# Shaping an antibody interface against a Pseudomonas DUF3077 protein

The target was a DUF3077 domain-containing protein from Pseudomonas. The site was a largely helical surface, mixing hydrophobic side chains with charged and polar ones.

Target sequence: MKLTIGAADLESDVLLREALTAYRTYKEADESGVPLEEVRKLGLLFESLIQGVIDSHFLVAGLPPSTIH

Starting antibody Fv: VH: QVQLQQSGPRLVRPSQTLSLTCAISGDSNSAGISLDSWIRQSPSRGLEWLGRTLSVGVVLNDYAVSVKSRITVNPDTSRNQFTLQLNSVTPEDTALYYCARNLLVPSSPSLQPFSYWGQGTLVTVSS VL: QSALTQPASVSGSPGQSITISCTGTSSDVGRSDDVNWYQQHPDKAPKVLLYEVSKRISGVSSRFSGSKSGNTASLTISGLQAEDQADYHCSSRLGPFRTVFGGGTKLTVL

The predicted pose of the binder on its target:
């Protein structure tokens, strides 16, 4: 476990751990033959959490949120 | 300028592993995050997304259902590269292979635009 | 797994407008606004034109516009020009980090 400085860094670490748990759950379901509907629900949870992690990294870095090239 | 440069063999025999490397140069990483994919294009099909690697302090991957049993995408952040390994190839894997990097936007729906593409590598699977 | 449905080809004359459809399901095109359009000239890699249904990449002409209704997204090209002759691909998000492309549309400018 790696903690970073600042309150936003700590929040980012918590979000990352939650996203990793959701990732593992999604991947295990996808590999084990769980019904497709359940796999999709787990995937949506993971997607939402990882988007939060990505957003927190932009906030910590102070980067503009809408740069597209 | 962000540039993606592909390398790897262009001829692979059936049952072997197709391996390609994508090296990324220029001003590329947003907030220490990278979201990179392999995409292929064949005469019988259009573009086909194969797999994705997200580097965000850790590495998270996902793969297309059609290839998930045979594919691995590996990042090498120290070299700003990522690789494709596709096992047990058949002639149906003959295609033009691209690496691509998504433009990262903090809003939820914006994980998908492939803003930077490699030059393409035509890989032929034949005996 | 199934590609999004696009017409195989469309054609138009210079100055006209054309529309290319991209039809998916409630699990992809209908689920989110993460729908993108790419232009591909022969022997070139695809180039993103639109993202989030209707947002243009910097430098893309306002002749290119996008919309979505239900499970169908549309790319409209107005004022057709010879250089618009190319293949056009749509994409959408399927699952958590999975992308699905359409089958592609060849646009011919007559």

All structures and outcomes here came from computation, and none was measured. Antibody residues carry H: or L: for the heavy or light chain, and unprefixed residues belong to the target. Numbering is sequential along each chain. Each design was built on the running best, initially the starting Fv, and compared with it.

## Design 1

H:valine 56 to asparagine was combined with H:leucine 103 to phenylalanine and H:serine 108 to asparagine. The valine, in CDR-H2, had grazed Leu16, Ile50, Val53 and His57. The serine had brushed Gln51, and the leucine had no stable contact.

Predicted binding was far weaker. No reliable pose emerged, so contacts could not explain the loss, although polar asparagine may have suited the greasy patch beside H:56 poorly.

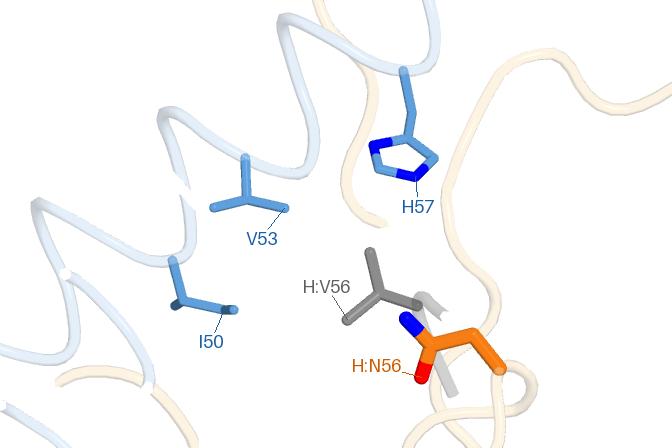
H:valine 56 to asparagine, overlaid on the earlier pose, with the old side chain gray, the new one orange, and target Ile50, Val53 and His57 blue. Only one of the repeated predictions is pictured each time, with dashes for its possible hydrogen bonds; some don't hold up in repeat predictions, and the text doesn't count them.

## Design 2

The changes were H:serine 30 to glycine in CDR-H1 and H:proline 106 to arginine in CDR-H3. The proline had rested on Phe58, which the serine only skimmed.

Predicted binding stayed about the same. Arginine lay against Asp55, Phe58, Leu59 and Pro65 and hydrogen-bonded to the Leu63 backbone, but this wider footprint brought no evident benefit.

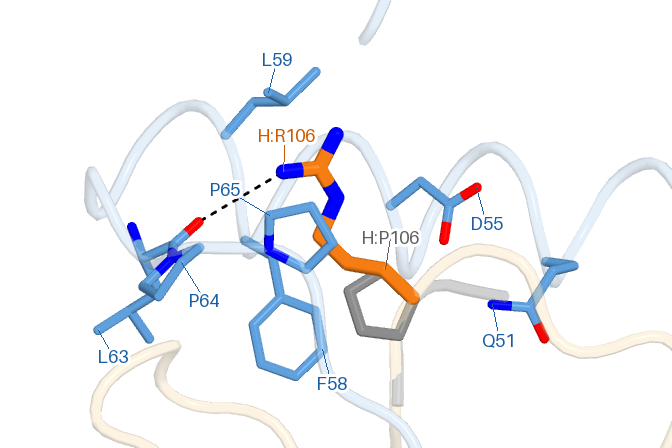
H:proline 106 to arginine, with target Asp55, Phe58, Leu59, Leu63 and Pro65.

## Design 3

H:valine 105 to threonine accompanied H:proline 106 to tyrosine. The valine had made a backbone hydrogen bond to Gln51, next to the proline on Phe58.

The pair was expected neither to help nor to hurt. Tyrosine covered Asp55, Phe58 and Leu59, while threonine lacked the Gln51 bond.

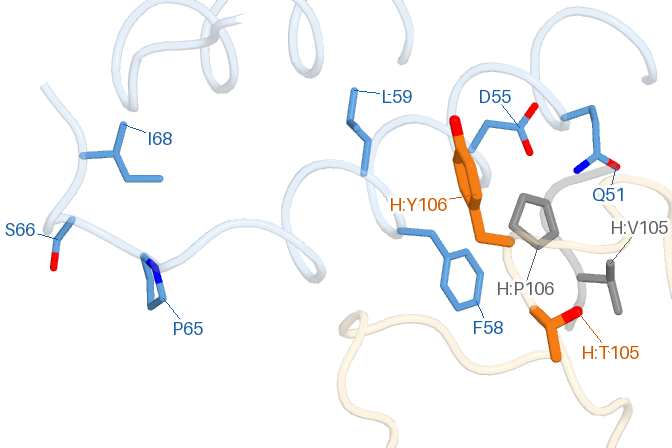
H:proline 106 to tyrosine and H:valine 105 to threonine, with target Gln51, Asp55, Phe58 and Leu59.

## Design 4

This design paired H:alanine 31 to threonine with L:glycine 95 to leucine. The alanine had lain against His57 and Phe58, and the glycine, in CDR-L3, had scarcely reached Glu47.

Predicted binding was stronger, and both changes entered the running best. Threonine kept Phe58 and made a backbone hydrogen bond to His57. Leucine settled against Arg40, Gly43, Leu44 and Glu47, plausibly filling the hollow that Gly43 left on the helix. Salt bridges from L:Arg31 to Glu47 and L:Arg98 to Asp30 were lost despite the gain. Neither change could be credited alone.

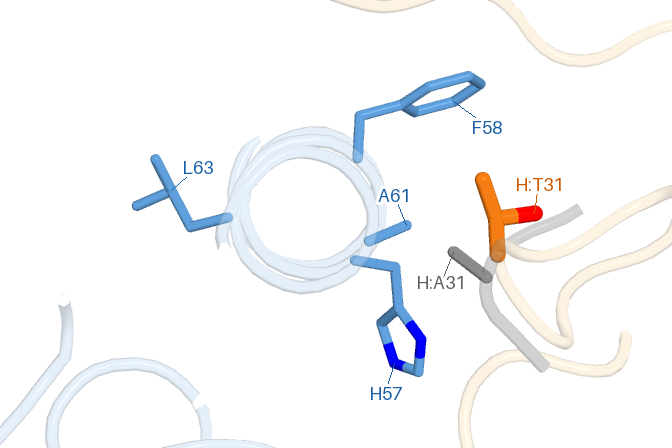
H:alanine 31 to threonine, with target His57 and Phe58.

## Design 5

H:proline 106 to alanine came with H:serine 107 to phenylalanine. The proline had touched Phe58, and the serine had formed a backbone hydrogen bond to Asp55.

Predicted binding hardly moved. Both contacts survived, and phenylalanine added packing against Asp55, Leu59 and Pro65. Extra coverage of this region again seemed to be worth little.

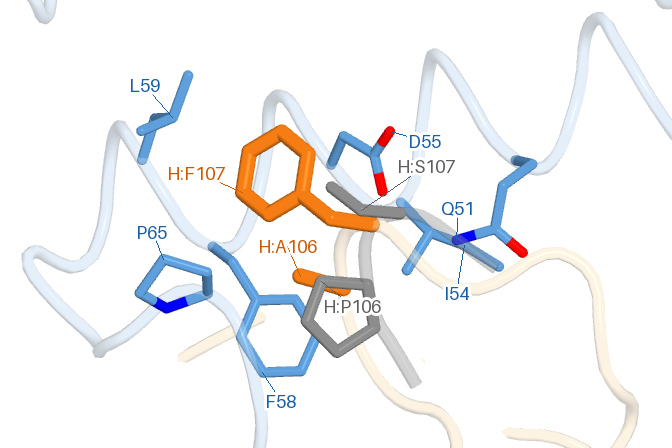
H:proline 106 to alanine and H:serine 107 to phenylalanine, with target Asp55, Phe58, Leu59 and Pro65.

## Design 6

The changes were H:valine 56 to phenylalanine, H:glycine 57 to asparagine and L:arginine 93 to leucine. The valine had sat on Ile50 and Val53, the glycine had grazed His57, and the arginine had formed a salt bridge with Glu47.

Together they were predicted to weaken binding. Phenylalanine traded Ile50 for Leu16, and asparagine made only glancing contacts. Leucine lost hold of Glu47, as did L:Leu95 and L:Phe97. That loosening was a plausible cause, though bulk at H:56 may have contributed.

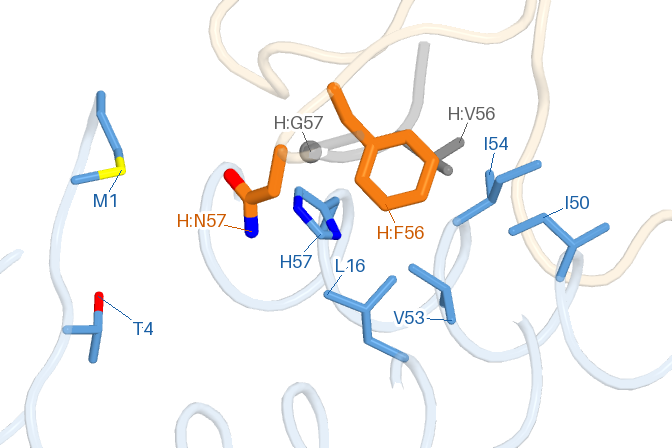
H:valine 56 to phenylalanine and H:glycine 57 to asparagine, with target Leu16, Ile50, Val53 and His57.

## Design 7

H:serine 107 to glycine joined L:proline 96 to glycine and L:phenylalanine 97 to leucine. The serine had bonded to Asp55, and the proline had touched Tyr26, Phe46 and Glu47. The phenylalanine had covered Phe46, Glu47 and Ile50, with a backbone hydrogen bond to Glu47.

The combination was predicted to improve binding and became the running best. L:Gly96 now made a backbone hydrogen bond to Glu47, L:Leu97 kept Phe46, and H:Gly107 had no lasting contact. Elsewhere, L:Arg31 regained its salt bridge, H:Leu54 met Ile50 and H:Val58 met Leu20. A smaller, more flexible CDR-L3 tip may have let both chains seat better.

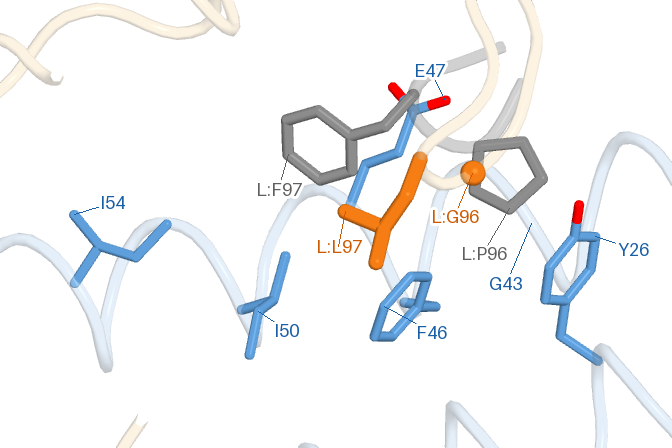
L:proline 96 to glycine and L:phenylalanine 97 to leucine, with target Tyr26, Phe46, Glu47 and Ile50.

## Design 8

This design combined H:leucine 54 to phenylalanine, H:proline 109 to phenylalanine and H:serine 110 to proline. The leucine had rested on Ile50, while the others had brushed Gln51.

The set was expected to hurt. H:Phe54 touched Ile50 and Ile54, H:Phe109 reached Glu47, Ile50 and Gln51, and H:Pro110 met Ile54, while L:Arg93 left Glu47. The two aromatic rings may have crowded the middle of the site.

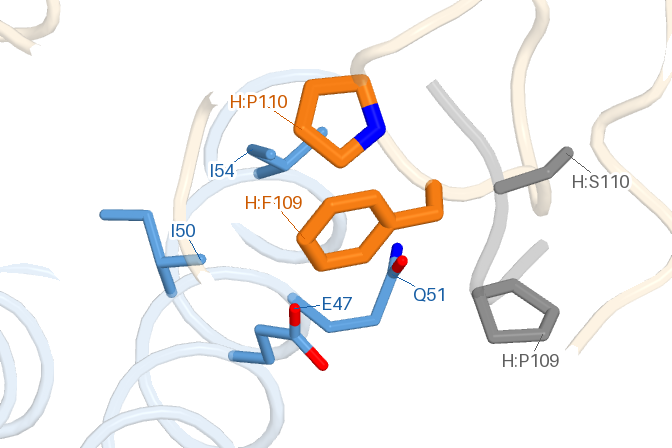
H:proline 109 to phenylalanine and H:serine 110 to proline, with target Glu47, Ile50, Gln51 and Ile54.

## Design 9

H:threonine 31 to serine was paired with L:glycine 96 to proline. The threonine had leaned on Phe58, and the glycine had made the backbone bond to Glu47.

Predicted binding was weaker. Serine kept Phe58, while proline packed against Tyr26, Gly43, Phe46 and Glu47 without the bond. Proline is rigid and has no backbone amide hydrogen to donate, making it the likelier cause.

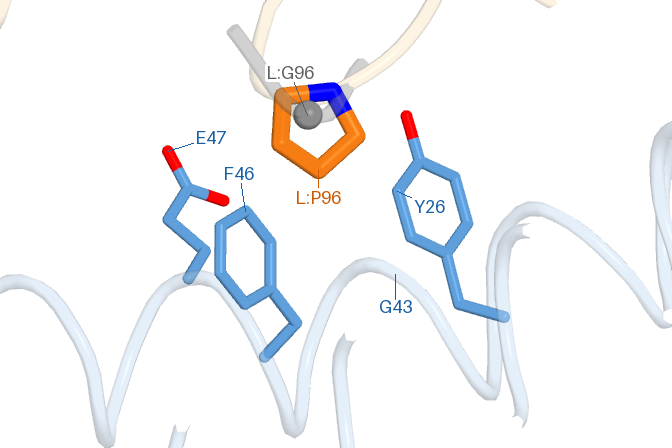
L:glycine 96 to proline, with target Tyr26, Gly43, Phe46 and Glu47.

## Design 10

The changes were H:serine 30 to glycine, H:valine 105 to lysine and L:arginine 31 to alanine. The serine had skimmed Ala61, the valine had no stable partner, and the arginine, in CDR-L1, had paired with Glu47.

This design was predicted to impair binding. Neither lysine nor alanine held the target, and L:Arg93 slipped off Glu47. Removing the arginine beside that acidic residue was the simplest explanation.

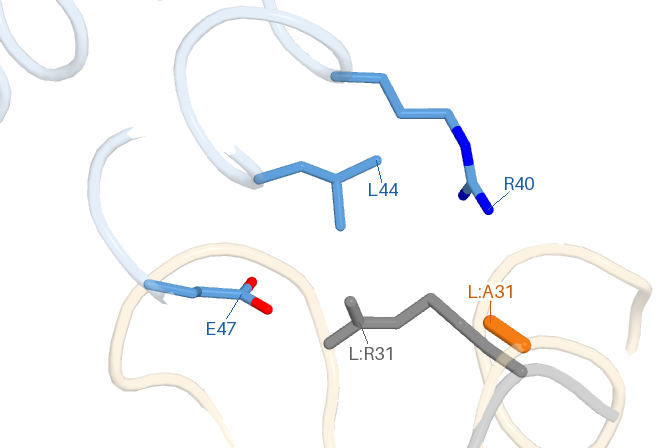
L:arginine 31 to alanine, with target Arg40, Leu44 and Glu47.

## Design 11

H:leucine 60 to tyrosine came with H:proline 106 to asparagine and L:leucine 97 to isoleucine. H:Leu60 had nestled among Tyr23, Phe46 and Ile50, the proline had grazed Phe58, and L:Leu97 had touched Phe46.

Binding was predicted to be much weaker. Tyrosine added Leu20, asparagine lay on Phe58, and isoleucine left Phe46 for Tyr26, Gly43 and Glu47. The pose shifted, separating L:Arg31 and L:Arg93 from Glu47. The altered shapes around Phe46 probably could not fit the earlier arrangement.

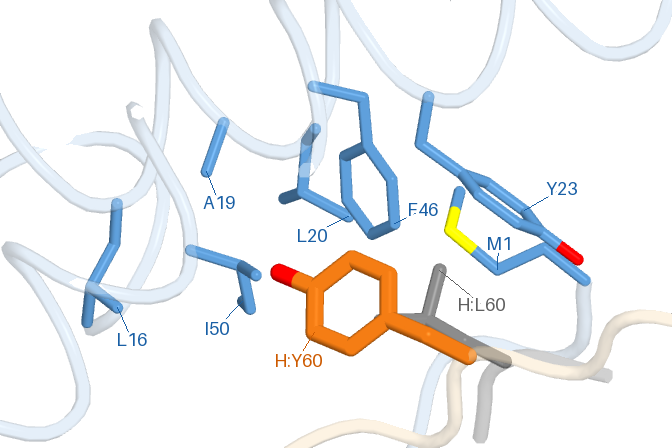
H:leucine 60 to tyrosine, with target Leu20, Tyr23, Phe46 and Ile50.

## Design 12

H:serine 30 to arginine accompanied H:serine 108 to glycine. These serines had only brushed Ala61 and Gln51, respectively.

Predicted binding was essentially unchanged. Both replacements stayed at the fringe, where side-chain identity apparently mattered little.

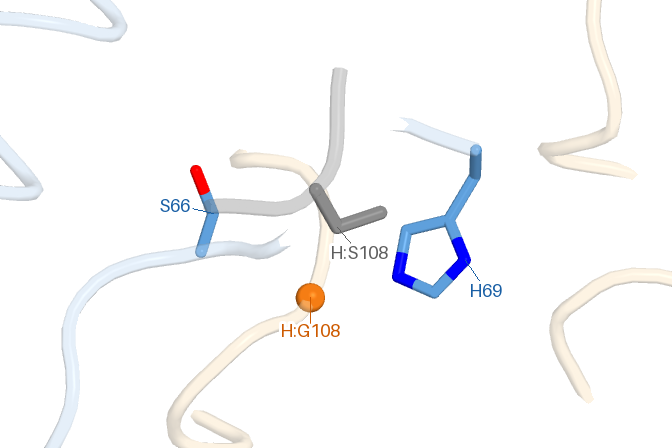
H:serine 108 to glycine, with target Ser66 and His69.

## Design 13

This design combined H:serine 110 to arginine, L:arginine 31 to lysine and L:leucine 94 to phenylalanine. The serine had skimmed Gln51. L:Arg31 had formed a salt bridge with Glu47, which the leucine just reached.

The changes were predicted to weaken binding. Lysine kept the salt bridge, and the other replacements stayed peripheral. H:Leu60 lost Ile50, and framework bonds from H:Asp62 to Tyr26 and H:Lys68 to Asp30 disappeared, but the contacts identified no clear cause.

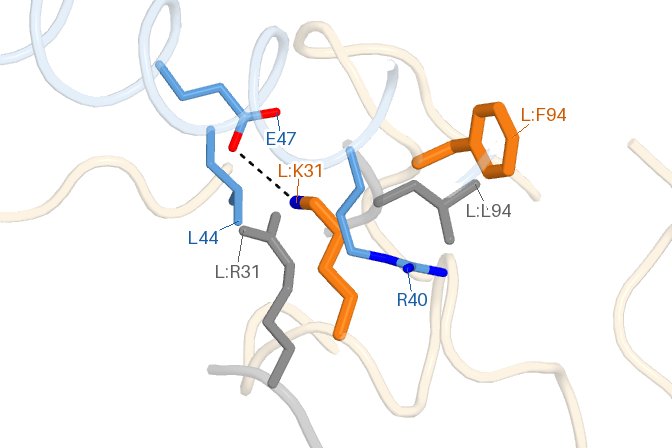
L:arginine 31 to lysine and L:leucine 94 to phenylalanine, with target Arg40, Leu44 and Glu47.

## Design 14

The changes were H:leucine 60 to isoleucine, H:glycine 107 to alanine and L:tyrosine 51 to threonine. Only the leucine had held the target, at Tyr23, Phe46 and Ile50.

Little changed in predicted binding. Isoleucine sat on Leu20 and Tyr23, suggesting that a similarly sized aliphatic residue sufficed. The framework bonds lost in design 13 vanished here too, as did the packing of L:Arg93 on Glu47, so those losses alone probably did not explain earlier setbacks.

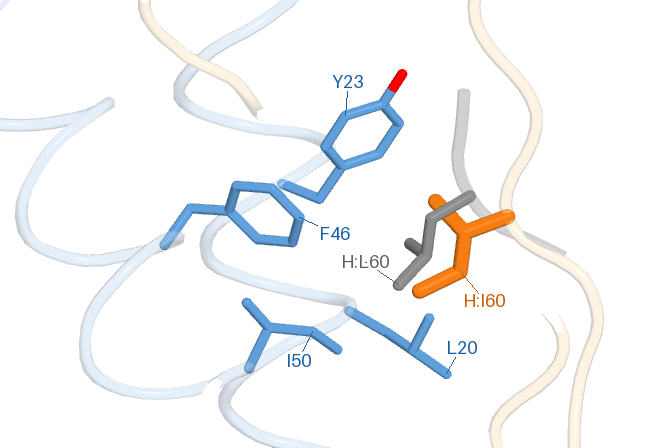
H:leucine 60 to isoleucine, with target Leu20, Tyr23, Phe46 and Ile50.

## Design 15

H:valine 105 to glutamine joined H:proline 109 to phenylalanine. The valine had lacked a regular partner, and the proline had grazed Gln51.

Predicted binding held level. Glutamine brushed Phe58, and phenylalanine lay against Gln51 and Ser66. Its tolerance here suggested that the loss in design 8 involved the accompanying changes.

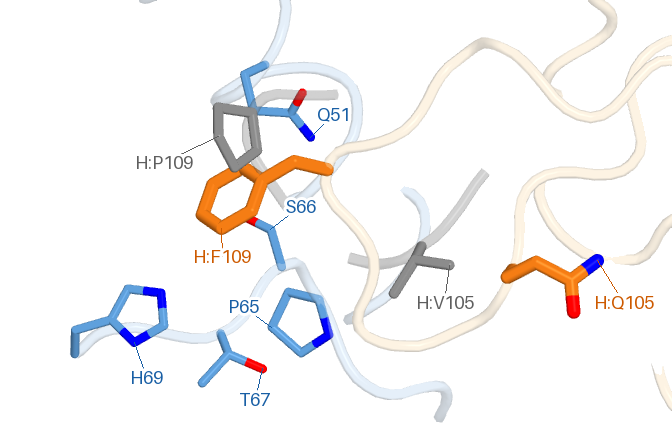
H:proline 109 to phenylalanine and H:valine 105 to glutamine, with target Gln51 and Ser66.

## Design 16

H:proline 106 to arginine was combined with L:arginine 31 to alanine and L:arginine 93 to threonine. The proline had skimmed Phe58, and both light-chain arginines had engaged Glu47.

The set was predicted to impair binding severely. H:Arg106 reached Asp55 and Phe58, L:Ala31 touched Arg40, L:Thr93 had no lasting contact, and L:Leu95 lost Tyr26 and Gly43. Since design 2 had tolerated H:Arg106, removing both positive charges near Glu47 was the likely cause.

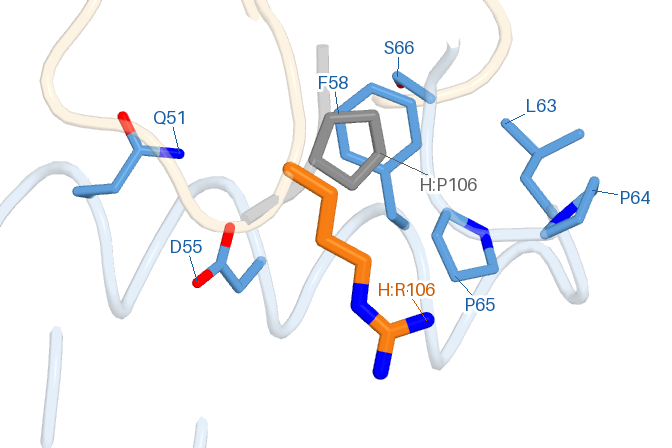
H:proline 106 to arginine, with target Asp55 and Phe58.

## Design 17

H:serine 30 to tyrosine accompanied H:valine 105 to methionine. The serine had just reached Ala61, and the valine had no firm contact.

The predicted effect on binding was neutral. Both larger side chains merely grazed the target, presumably burying too little surface to matter.

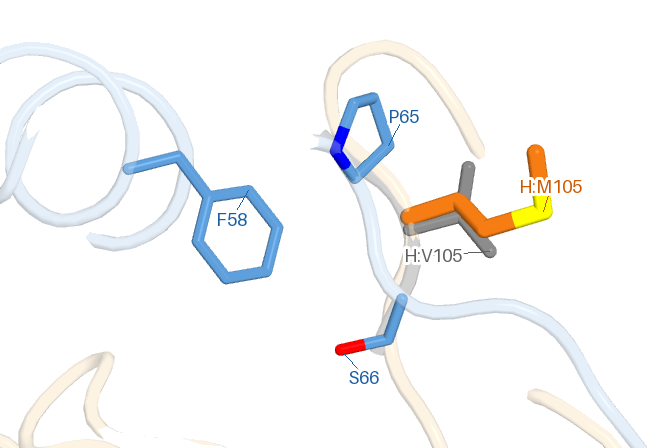
H:valine 105 to methionine, with target Phe58, Pro65 and Ser66.

## Design 18

The changes were H:threonine 31 to serine, H:glycine 107 to asparagine and H:serine 110 to threonine. H:Thr31 had rested on Phe58, H:Gly107 had no stable contact, and H:Ser110 had brushed Gln51.

Predicted binding remained similar. H:Ser31 kept Phe58, H:Asn107 met Ser66, and H:Thr110 stayed peripheral. Tolerance of H:Ser31 here further implicated L:Pro96 in design 9.

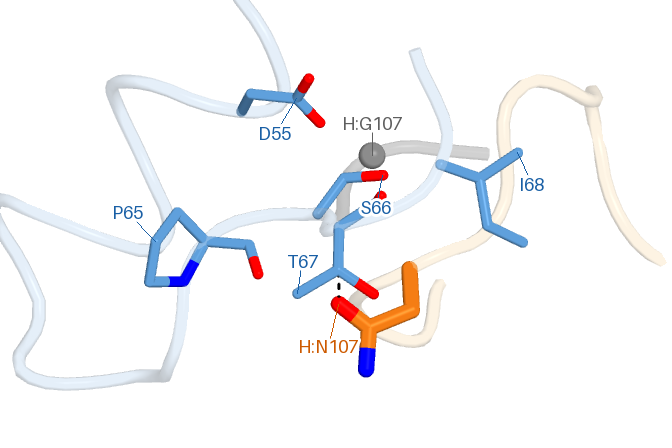
H:glycine 107 to asparagine, with target Asp55, Pro65 and Ser66.

## The overall best and what the target favored

Design 7 was the overall best, carrying H:Thr31 and L:Leu95 from design 4 alongside H:Gly107, L:Gly96 and L:Leu97. Its predicted binding was far stronger than the starting antibody's, and its interface was modelled with moderate confidence.

Final sequence: VH: QVQLQQSGPRLVRPSQTLSLTCAISGDSNSTGISLDSWIRQSPSRGLEWLGRTLSVGVVLNDYAVSVKSRITVNPDTSRNQFTLQLNSVTPEDTALYYCARNLLVPGSPSLQPFSYWGQGTLVTVSS VL: QSALTQPASVSGSPGQSITISCTGTSSDVGRSDDVNWYQQHPDKAPKVLLYEVSKRISGVSSRFSGSKSGNTASLTISGLQAEDQADYHCSSRLLGLRTVFGGGTKLTVL

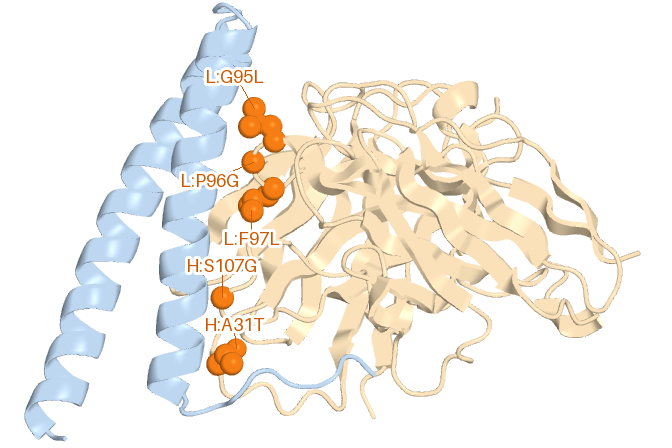
The final complex, with the target pale blue, the binder pale orange and side chains differing from the start as orange spheres.

In the light chain, the predictions favored leucine at L:95 over Gly43, glycine at L:96 for a backbone bond to Glu47, leucine at L:97 against Phe46, and arginines at L:31 and L:93 beside Glu47.

In the heavy chain, they favored medium-sized aliphatic residues at H:54, H:56, H:58 and H:60, along the largely hydrophobic face formed by Leu16, Leu20, Tyr23, Phe46, Ile50 and His57. Threonine or serine at H:31, with the unvaried H:Ile33 and H:Leu104, covered Ile54, His57 and Phe58. Also unvaried, H:Asp62 and H:Lys68 matched the charges of Lys27 and Asp30. Added bulk at H:30 or H:105 to H:107 offered little.

The predictions disfavored designs that replaced either of those light-chain arginines, restored proline at L:96, put asparagine at H:56, or placed aromatic rings at H:54, H:56 or H:60. Because changes always came in groups, each of these preferences remained an inference.